Mutations in a nanobody against a Methylobacterium antibiotic biosynthesis monooxygenase

The target is antibiotic biosynthesis monooxygenase from Methylobacterium, possibly one domain of it: MTRQPASPSDRASAAGAHRGPTHGLVVTLEAKNGQQEQVAQTLHAAFTTAIREGGTVTWYAYRISETRFGIFDTFFDEDARKSHLDGEVGRLLSRIGEEILVGPPDFRAISILASKI

The starting binder is a nanobody, numbered sequentially like the target: QVQLQESGGGLVQPGGSLRLSCAASGFTLSNYGMSWVRQAPGEGREWVSGISGGLGDTDYADSVKGRFTIARDNVKNTLYLLMDSLKSDDTAVYYCAKSPGPGISRDLSEIDSWGQGTQVTVSS

Here is the predicted structure of the unmutated complex.
Amino acid sequence: MTRQPASPSDRASAAGAHRGPTHGLVVTLEAKNGQQEQVAQTLHAAFTTAIREGGTVTWYAYRISETRFGIFDTFFDEDARKSHLDGEVGRLLSRIGEEILVGPPDFRAISILASKI
Amino acid sequence: QVQLQESGGGLVQPGGSLRLSCAASGFTLSNYGMSWVRQAPGEGREWVSGISGGLGDTDYADSVKGRFTIARDNVKNTLYLLMDSLKSDDTAVYYCAKSPGPGISRDLSEIDSWGQGTQVTVSS
């Protein structure tokens, strides 16, 4: 869709997201008091699972505050995002929601408008 | 120790309504994707509707969209299917199904727990 551009370079600019993923998932986790280091360790360990997922383009686990954490991951299409959510990392998130989080993780599906990797 | 107990099925006239319930125990329902799946006489199981863990995004098979509503009550740990405008084609055993993670499992082979089912019969 070319609202402003009218040339091949405009298509390359609009396909700037062409160099990167177009779909993402943002997950927020709130640890129970006293469980925050176990959540951090669990997210560290999840890296080995996430890296084996061919459809997951990038994957970040991060700490927002003492008890708040997040995961940001990216995909080239909706099917890859769904497969990730249905995979081992998703199952891990459901388990820790039972055990060490104050409630279920907050999941947000997003469309990526621009990226630089 | 995961258990799913459906109820609320019965006989109803075309155009009628029913509410199915699925009481869950042994797990926190809102941490997992949950689905309703039905099996009509002589047919395989057909995914009907699902609700994701966490925020509760919902999805429906085309055949029931606009007529059925999936919902959950996290206090009672109970899943619901509100069925309106019922047709004879809706006659089936309805099962509550649990995914192993937060996503909705349309692929029935990924479901890790099933209820025993409740019969819904729509006849004129």
């Amino acid at each position: 869709m070319t609202r402003q551009p009218a040339s091949p370079s405009d298509r390359a600019s609009a396909a700037g997201a062409h160099r990167g993923p177009t779909h993402g998932l943002v997950v927020t986790l709130e640890a129970k008091n006293g469980q925050q280091e176990q959540v951090a360790q669990t997210l560290h360990a999840a890296f080995t699972t996430a890296i084996r997922e061919g459809g997951t383009v990038t994957w970040y686990a991060y700490r927002i505050s003492e008890t708040r954490f997040g995961i940001f991951d990216t995909f080239f299409d909706e099917d890859a995002r769904k497969s990730h959510l249905d995979g081992e990392v998703g199952r891990l998130l459901s388990r820790i929601g039972e055990e060490i989080l104050v409630g279920p993780p907050d999941f947000r599906a997003i469309s990526i408008l621009a990226s630089k990797i | 120790q995961v258990q799913l107990q459906e109820s609320g099925g019965g006989l109803v006239q075309p155009g009628g309504s029913l509410r199915l319930s699925c009481a869950a125990s042994g797990f926190t329902l809102s941490n997992y994707g949950m689905s309703w799946v039905r099996q009509a006489p002589g047919e395989g199981r057909e995914w009907v509707s699902g609700i994701s863990g966490g925020l509760g995004d919902t999805d429906y098979a085309d055949s029931v969209k606009g007529r059925f509503t999936i919902a959950r009550d996290n206090v009672k740990n109970t899943l619901y299917l509100l069925m309106d405008s019922l047709k004879s084609d809706d006659t089936a055993v309805y099962y509550c199904a649990k995914s192993p993670g937060p996503g909705i499992s349309r692929d029935l082979s990924e479901i890790d727990s099933w209820g025993q089912g409740t019969q819904v019969t729509v006849s004129s």

All structures and outcomes here are predicted, and none rests on measurement.

The first design combines N31S, P102A and G103K, which are predicted to be highly detrimental to binding. In the starting binder, Asn31 in CDR1 rests against target Gly97 and Pro104, and Pro102 in CDR3 against target Gly90 and Phe107. The variant cannot be placed reliably, so the cause is unresolved. The starting binder remains the current lead.

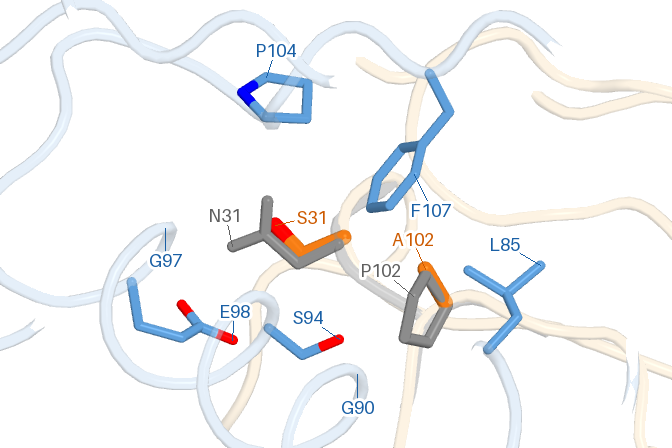
N31S and P102A, overlaid on the earlier pose near target Gly90, Ser94, Pro104 and Phe107, with old side chains gray, new ones orange and target residues blue. Throughout, dashed lines are the polar contacts of just the one model drawn; the text counts only contacts that most of the models share.

Comparing S99R with the current lead, the predicted binding advantage goes to the variant. Ser99 in CDR3 has no lasting contact, whereas arginine forms a salt bridge with target Asp86. Its length and positive charge probably account for the gain, and S99R is carried forward.

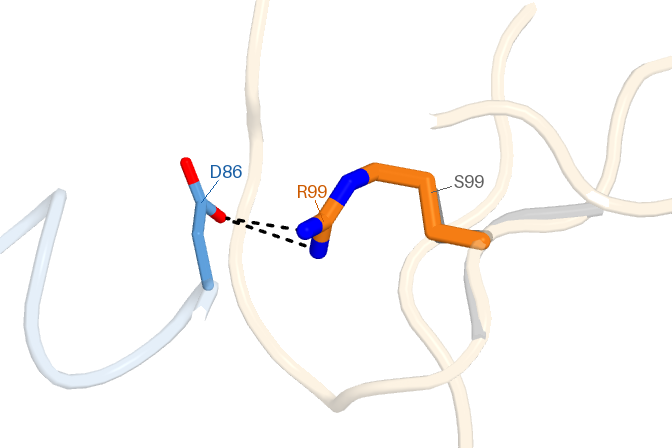
S99R beside target Asp86.

With Y32Q and S105Y, the modelled grip on the target loosens sharply. Binder Tyr32 had lain against target Ser94 and Glu98, while binder Ser105 grazed target Asp86. Lost aromatic packing or added bulk in CDR3 could be responsible, but no dependable pose emerges to distinguish them.

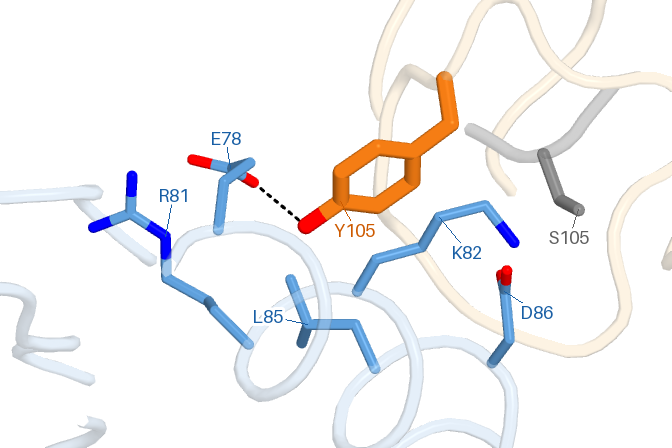
S105Y near target Glu78, Arg81, Lys82, Leu85 and Asp86.

For predicted binding, R99Y is detrimental. Tyrosine gives up the salt bridge to target Asp86 and finds no steady partner, and binder Asp57 ends up near the like-charged target Glu78. Position 99 appears to need charge more than size, so arginine stays.

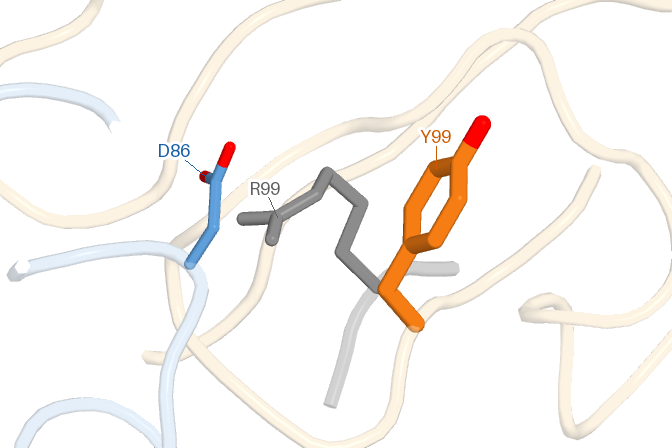
R99Y beside target Asp86.

Set against the current lead, a design with G54Q and S105R has the advantage in computed binding. Gly54 in CDR2 only brushed the target, but glutamine hydrogen-bonds to the backbone of target Phe107. Binder Arg105 turns a glancing contact with target Asp86 into a salt bridge. Either could drive the gain, and both are kept.

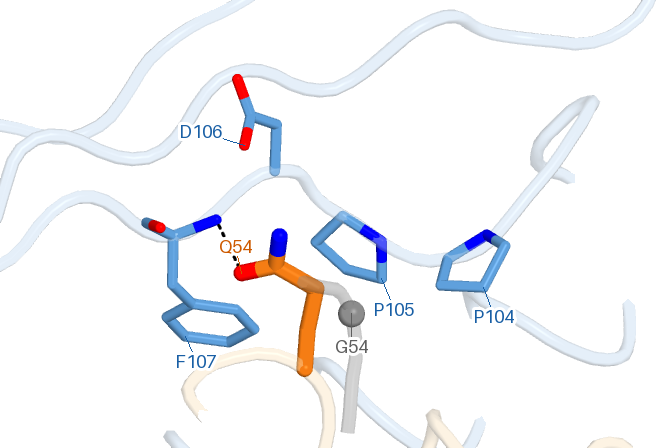
G54Q with target Pro104, Pro105, Asp106 and Phe107.

The predicted grip of the design with Y32F and R105I loosens. Phenylalanine preserves the packing on target Ser94 and Glu98 but lacks the hydroxyl that bonded to Glu98. Isoleucine still touches target Asp86 but cannot pair with its charge. Both mutations remove a polar interaction, so neither can be singled out.

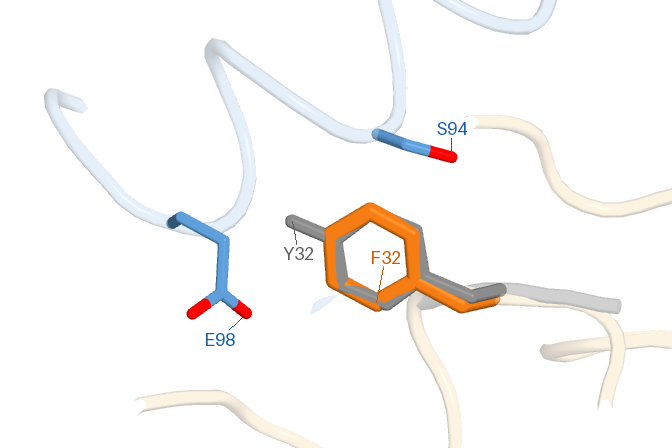
Y32F beside target Ser94 and Glu98.

Together, P100L and E110N in CDR3 are beneficial for predicted binding. Leucine, like proline, sits against target Arg91. Position 110 trades a salt bridge with that arginine for a hydrogen bond to target Asp86, and binder Asn31 engages target Ser94 more closely. Removing negative charge near Asp86 may help, although that effect is not isolated. Both mutations join the current lead.

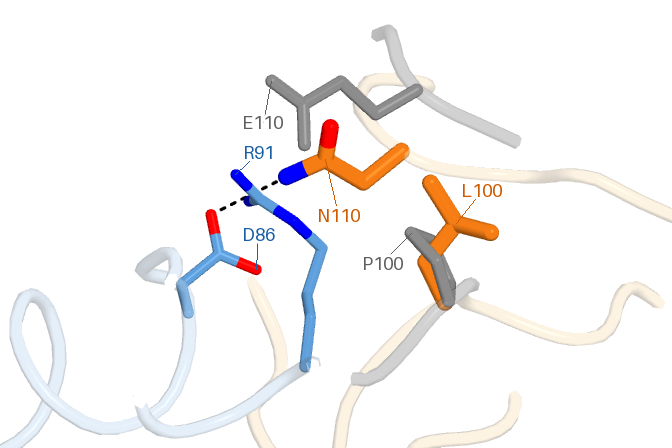
P100L and E110N with target Asp86 and Arg91.

A design with S30V, R99K and R105H roughly ties with the current lead in predicted binding. Valine adds packing on target Pro104, and lysine preserves the salt bridge from position 99 to target Asp86. Histidine loses the bridge from position 105 and only skims the surface. Gains and losses may cancel, and the current lead is unchanged.

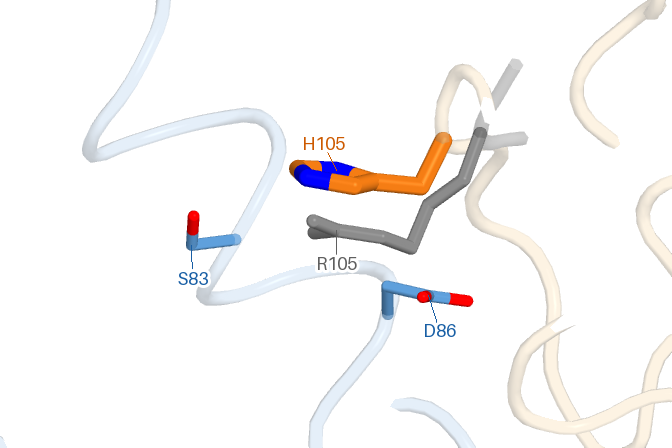
R105H near target Ser83 and Asp86.

With N31S and G101V, the computed grip weakens greatly. Serine keeps hydrogen bonds to target Ser94 and Glu98 but loses asparagine's packing on target Ser94, Gly97 and Pro104. Valine presses on target Asp86, Gly90 and Arg91, where glycine made little contact. Binder Gln54 also loses its hydrogen bonds to target Asp106 and Phe107, suggesting that the binder is displaced.

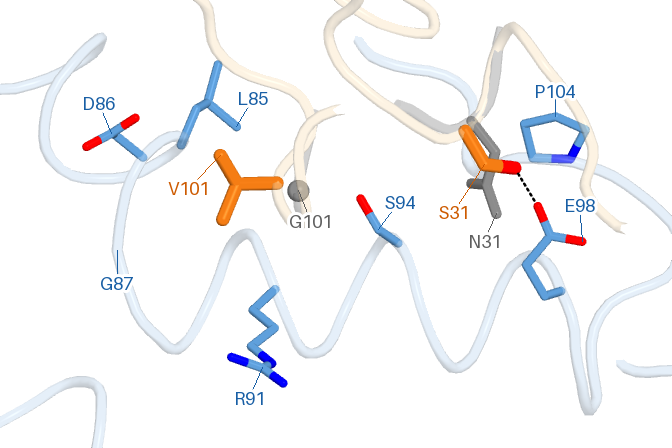
N31S and G101V with target Asp86, Arg91, Ser94, Glu98 and Pro104.

For modelled binding, the combination of S30Y, Q54L and S109H is strongly detrimental. The replaced serines hardly met the target, whereas binder Gln54 made hydrogen bonds that a leucine side chain cannot supply. Their loss is a plausible cause, but the variant has no reliable pose in which to check it.

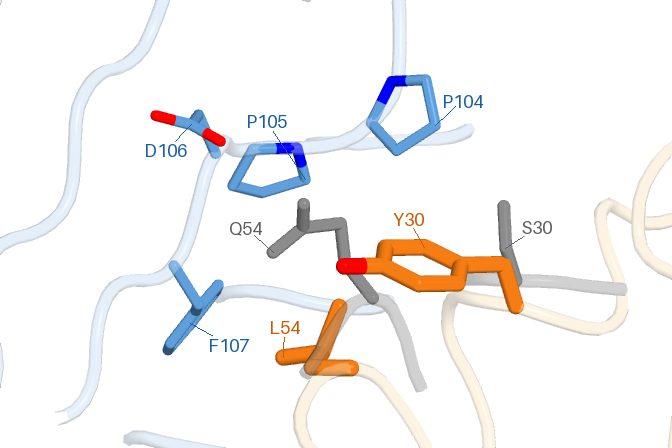
Q54L and S30Y near target Pro104, Pro105, Asp106 and Phe107.

Between a design with Y32F and L100F and the current lead, predicted binding is about even. Binder Phe32 maintains the packing on target Ser94 and Glu98, and binder Phe100 that on target Arg91. The Tyr32 hydrogen bond is already absent in the current lead, which may explain why the hydroxyl seems dispensable here. Neither mutation is kept.

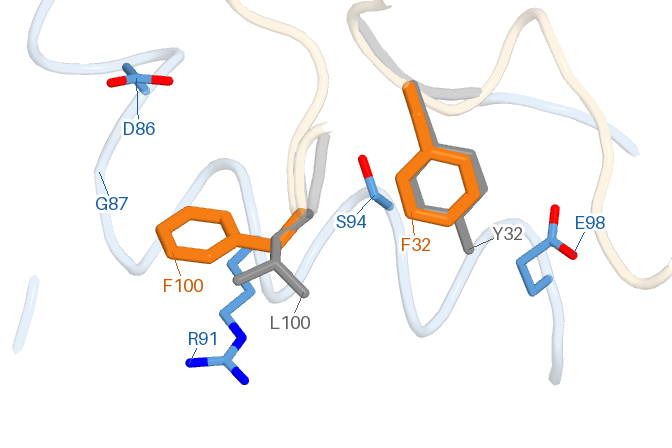
Y32F and L100F with target Arg91, Ser94 and Glu98.

The expected grip of the design with S30I, L100H and I111F tightens. Isoleucine gives target Pro104 a nonpolar partner where serine scarcely reached. Histidine retains the contact with target Arg91 and adds a hydrogen bond to the backbone of target Asp86. Position 111 has no steady target contact before or after, while binder Arg105 now reaches target Asp79 and Lys82. The credit cannot be divided, and all three mutations are carried forward.

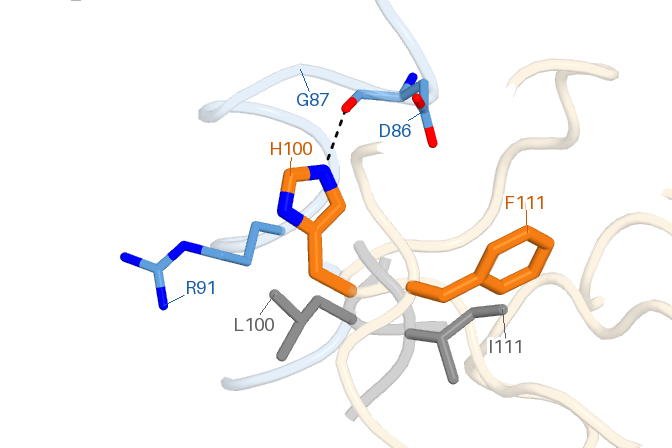
L100H and I111F with target Asp86, Gly87 and Arg91.

R105Y alone is detrimental to predicted binding. Arginine formed a salt bridge and a backbone hydrogen bond with target Asp79, bonded to target Ser83, and lay along target Lys82 and Asp86. Tyrosine keeps only the Asp86 contact, suggesting that this helical surface suits a long, positively charged donor.

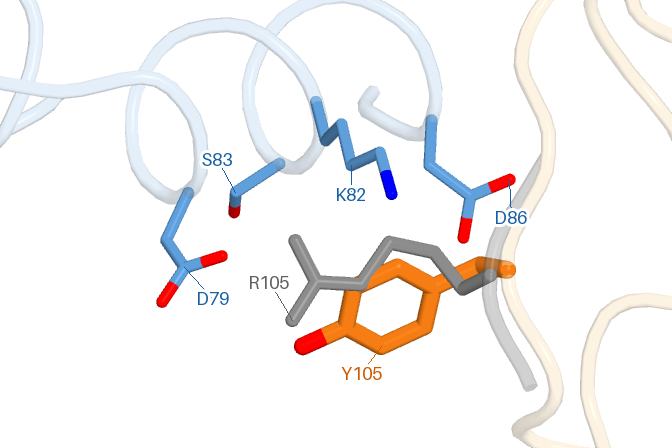
R105Y with target Asp79, Lys82, Ser83 and Asp86.

When a design with F27H and G101Q is compared with the current lead, the latter has a large advantage in predicted binding. Histidine gains contact with target Glu98, and glutamine bonds to target Asp86 while lying against target Gly90 and Arg91. However, binder Thr28 and Gln54 lose hydrogen bonds to target Glu98 and Asp106, respectively. As with valine, a side chain at 101 may gain local contacts at the expense of the overall fit.

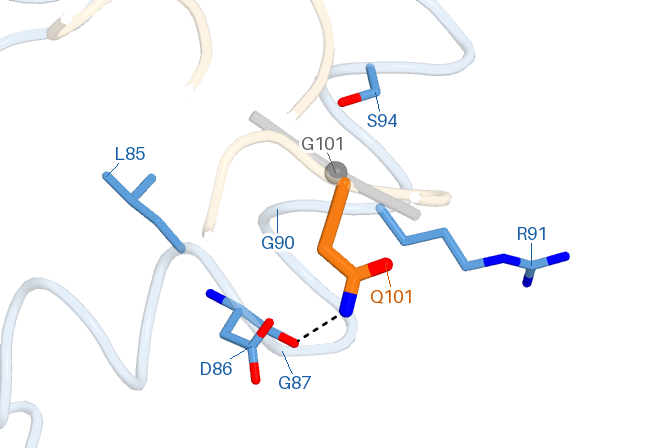
G101Q among target Asp86, Gly90, Arg91 and Ser94.

With Y32W, I104S and N110D, the modelled grip becomes much looser. Tryptophan extends the packing to target Arg95, and position 104 remains peripheral. Aspartate pairs with target Arg91 instead of bonding to target Asp86, and binder Arg99 and His100 also lose their polar links to Asp86. The added negative charge may disrupt that network, though the other mutations could contribute. None is kept.

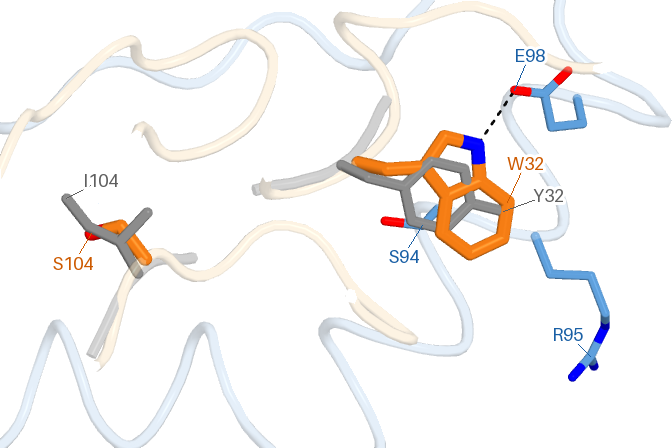
Y32W and I104S with target Ser94, Arg95 and Glu98.

The best design overall carries S30I, G54Q, S99R, P100H, S105R, E110N and I111F. It has a confidently modelled interface and is predicted to bind far better than the starting nanobody: QVQLQESGGGLVQPGGSLRLSCAASGFTLINYGMSWVRQAPGEGREWVSGISGQLGDTDYADSVKGRFTIARDNVKNTLYLLMDSLKSDDTAVYYCAKRHGPGIRRDLSNFDSWGQGTQVTVSS

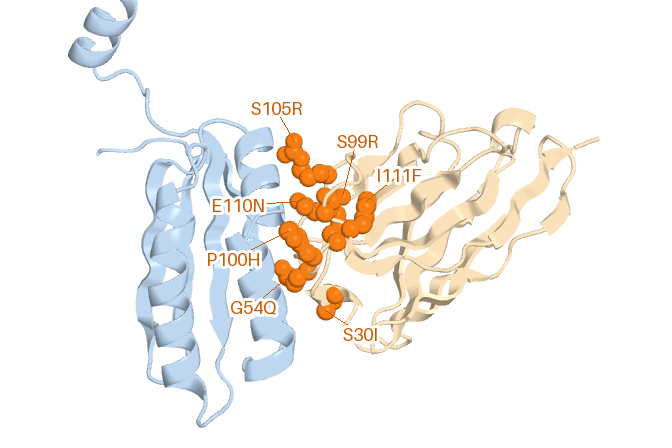
The final complex, with the target pale blue, the binder pale orange and side chains that differ from the start as orange spheres.

The predictions favor a binder whose CDR3 presents long, positive side chains to target Asp86 and Asp79. Single mutations support arginine at binder positions 99 and 105, and lysine may also serve at 99. Evidence from combined mutations favors hydrogen-bonding side chains in binder His100 and Asn110 near target Asp86, and in binder Gln54 at the target's Asp106 and Phe107 strand. In CDR1, the favored pattern is isoleucine at 30 against target Pro104, with Thr28, Asn31 and an aromatic ring at 32 along the target helix bearing Ser94 and Glu98.

The predictions disfavor tyrosine at binder positions 99 and 105. Less certainly, because these mutations never appear alone, they argue against replacing Gly101, shortening Asn31, making position 54 nonpolar or placing an acid at 110.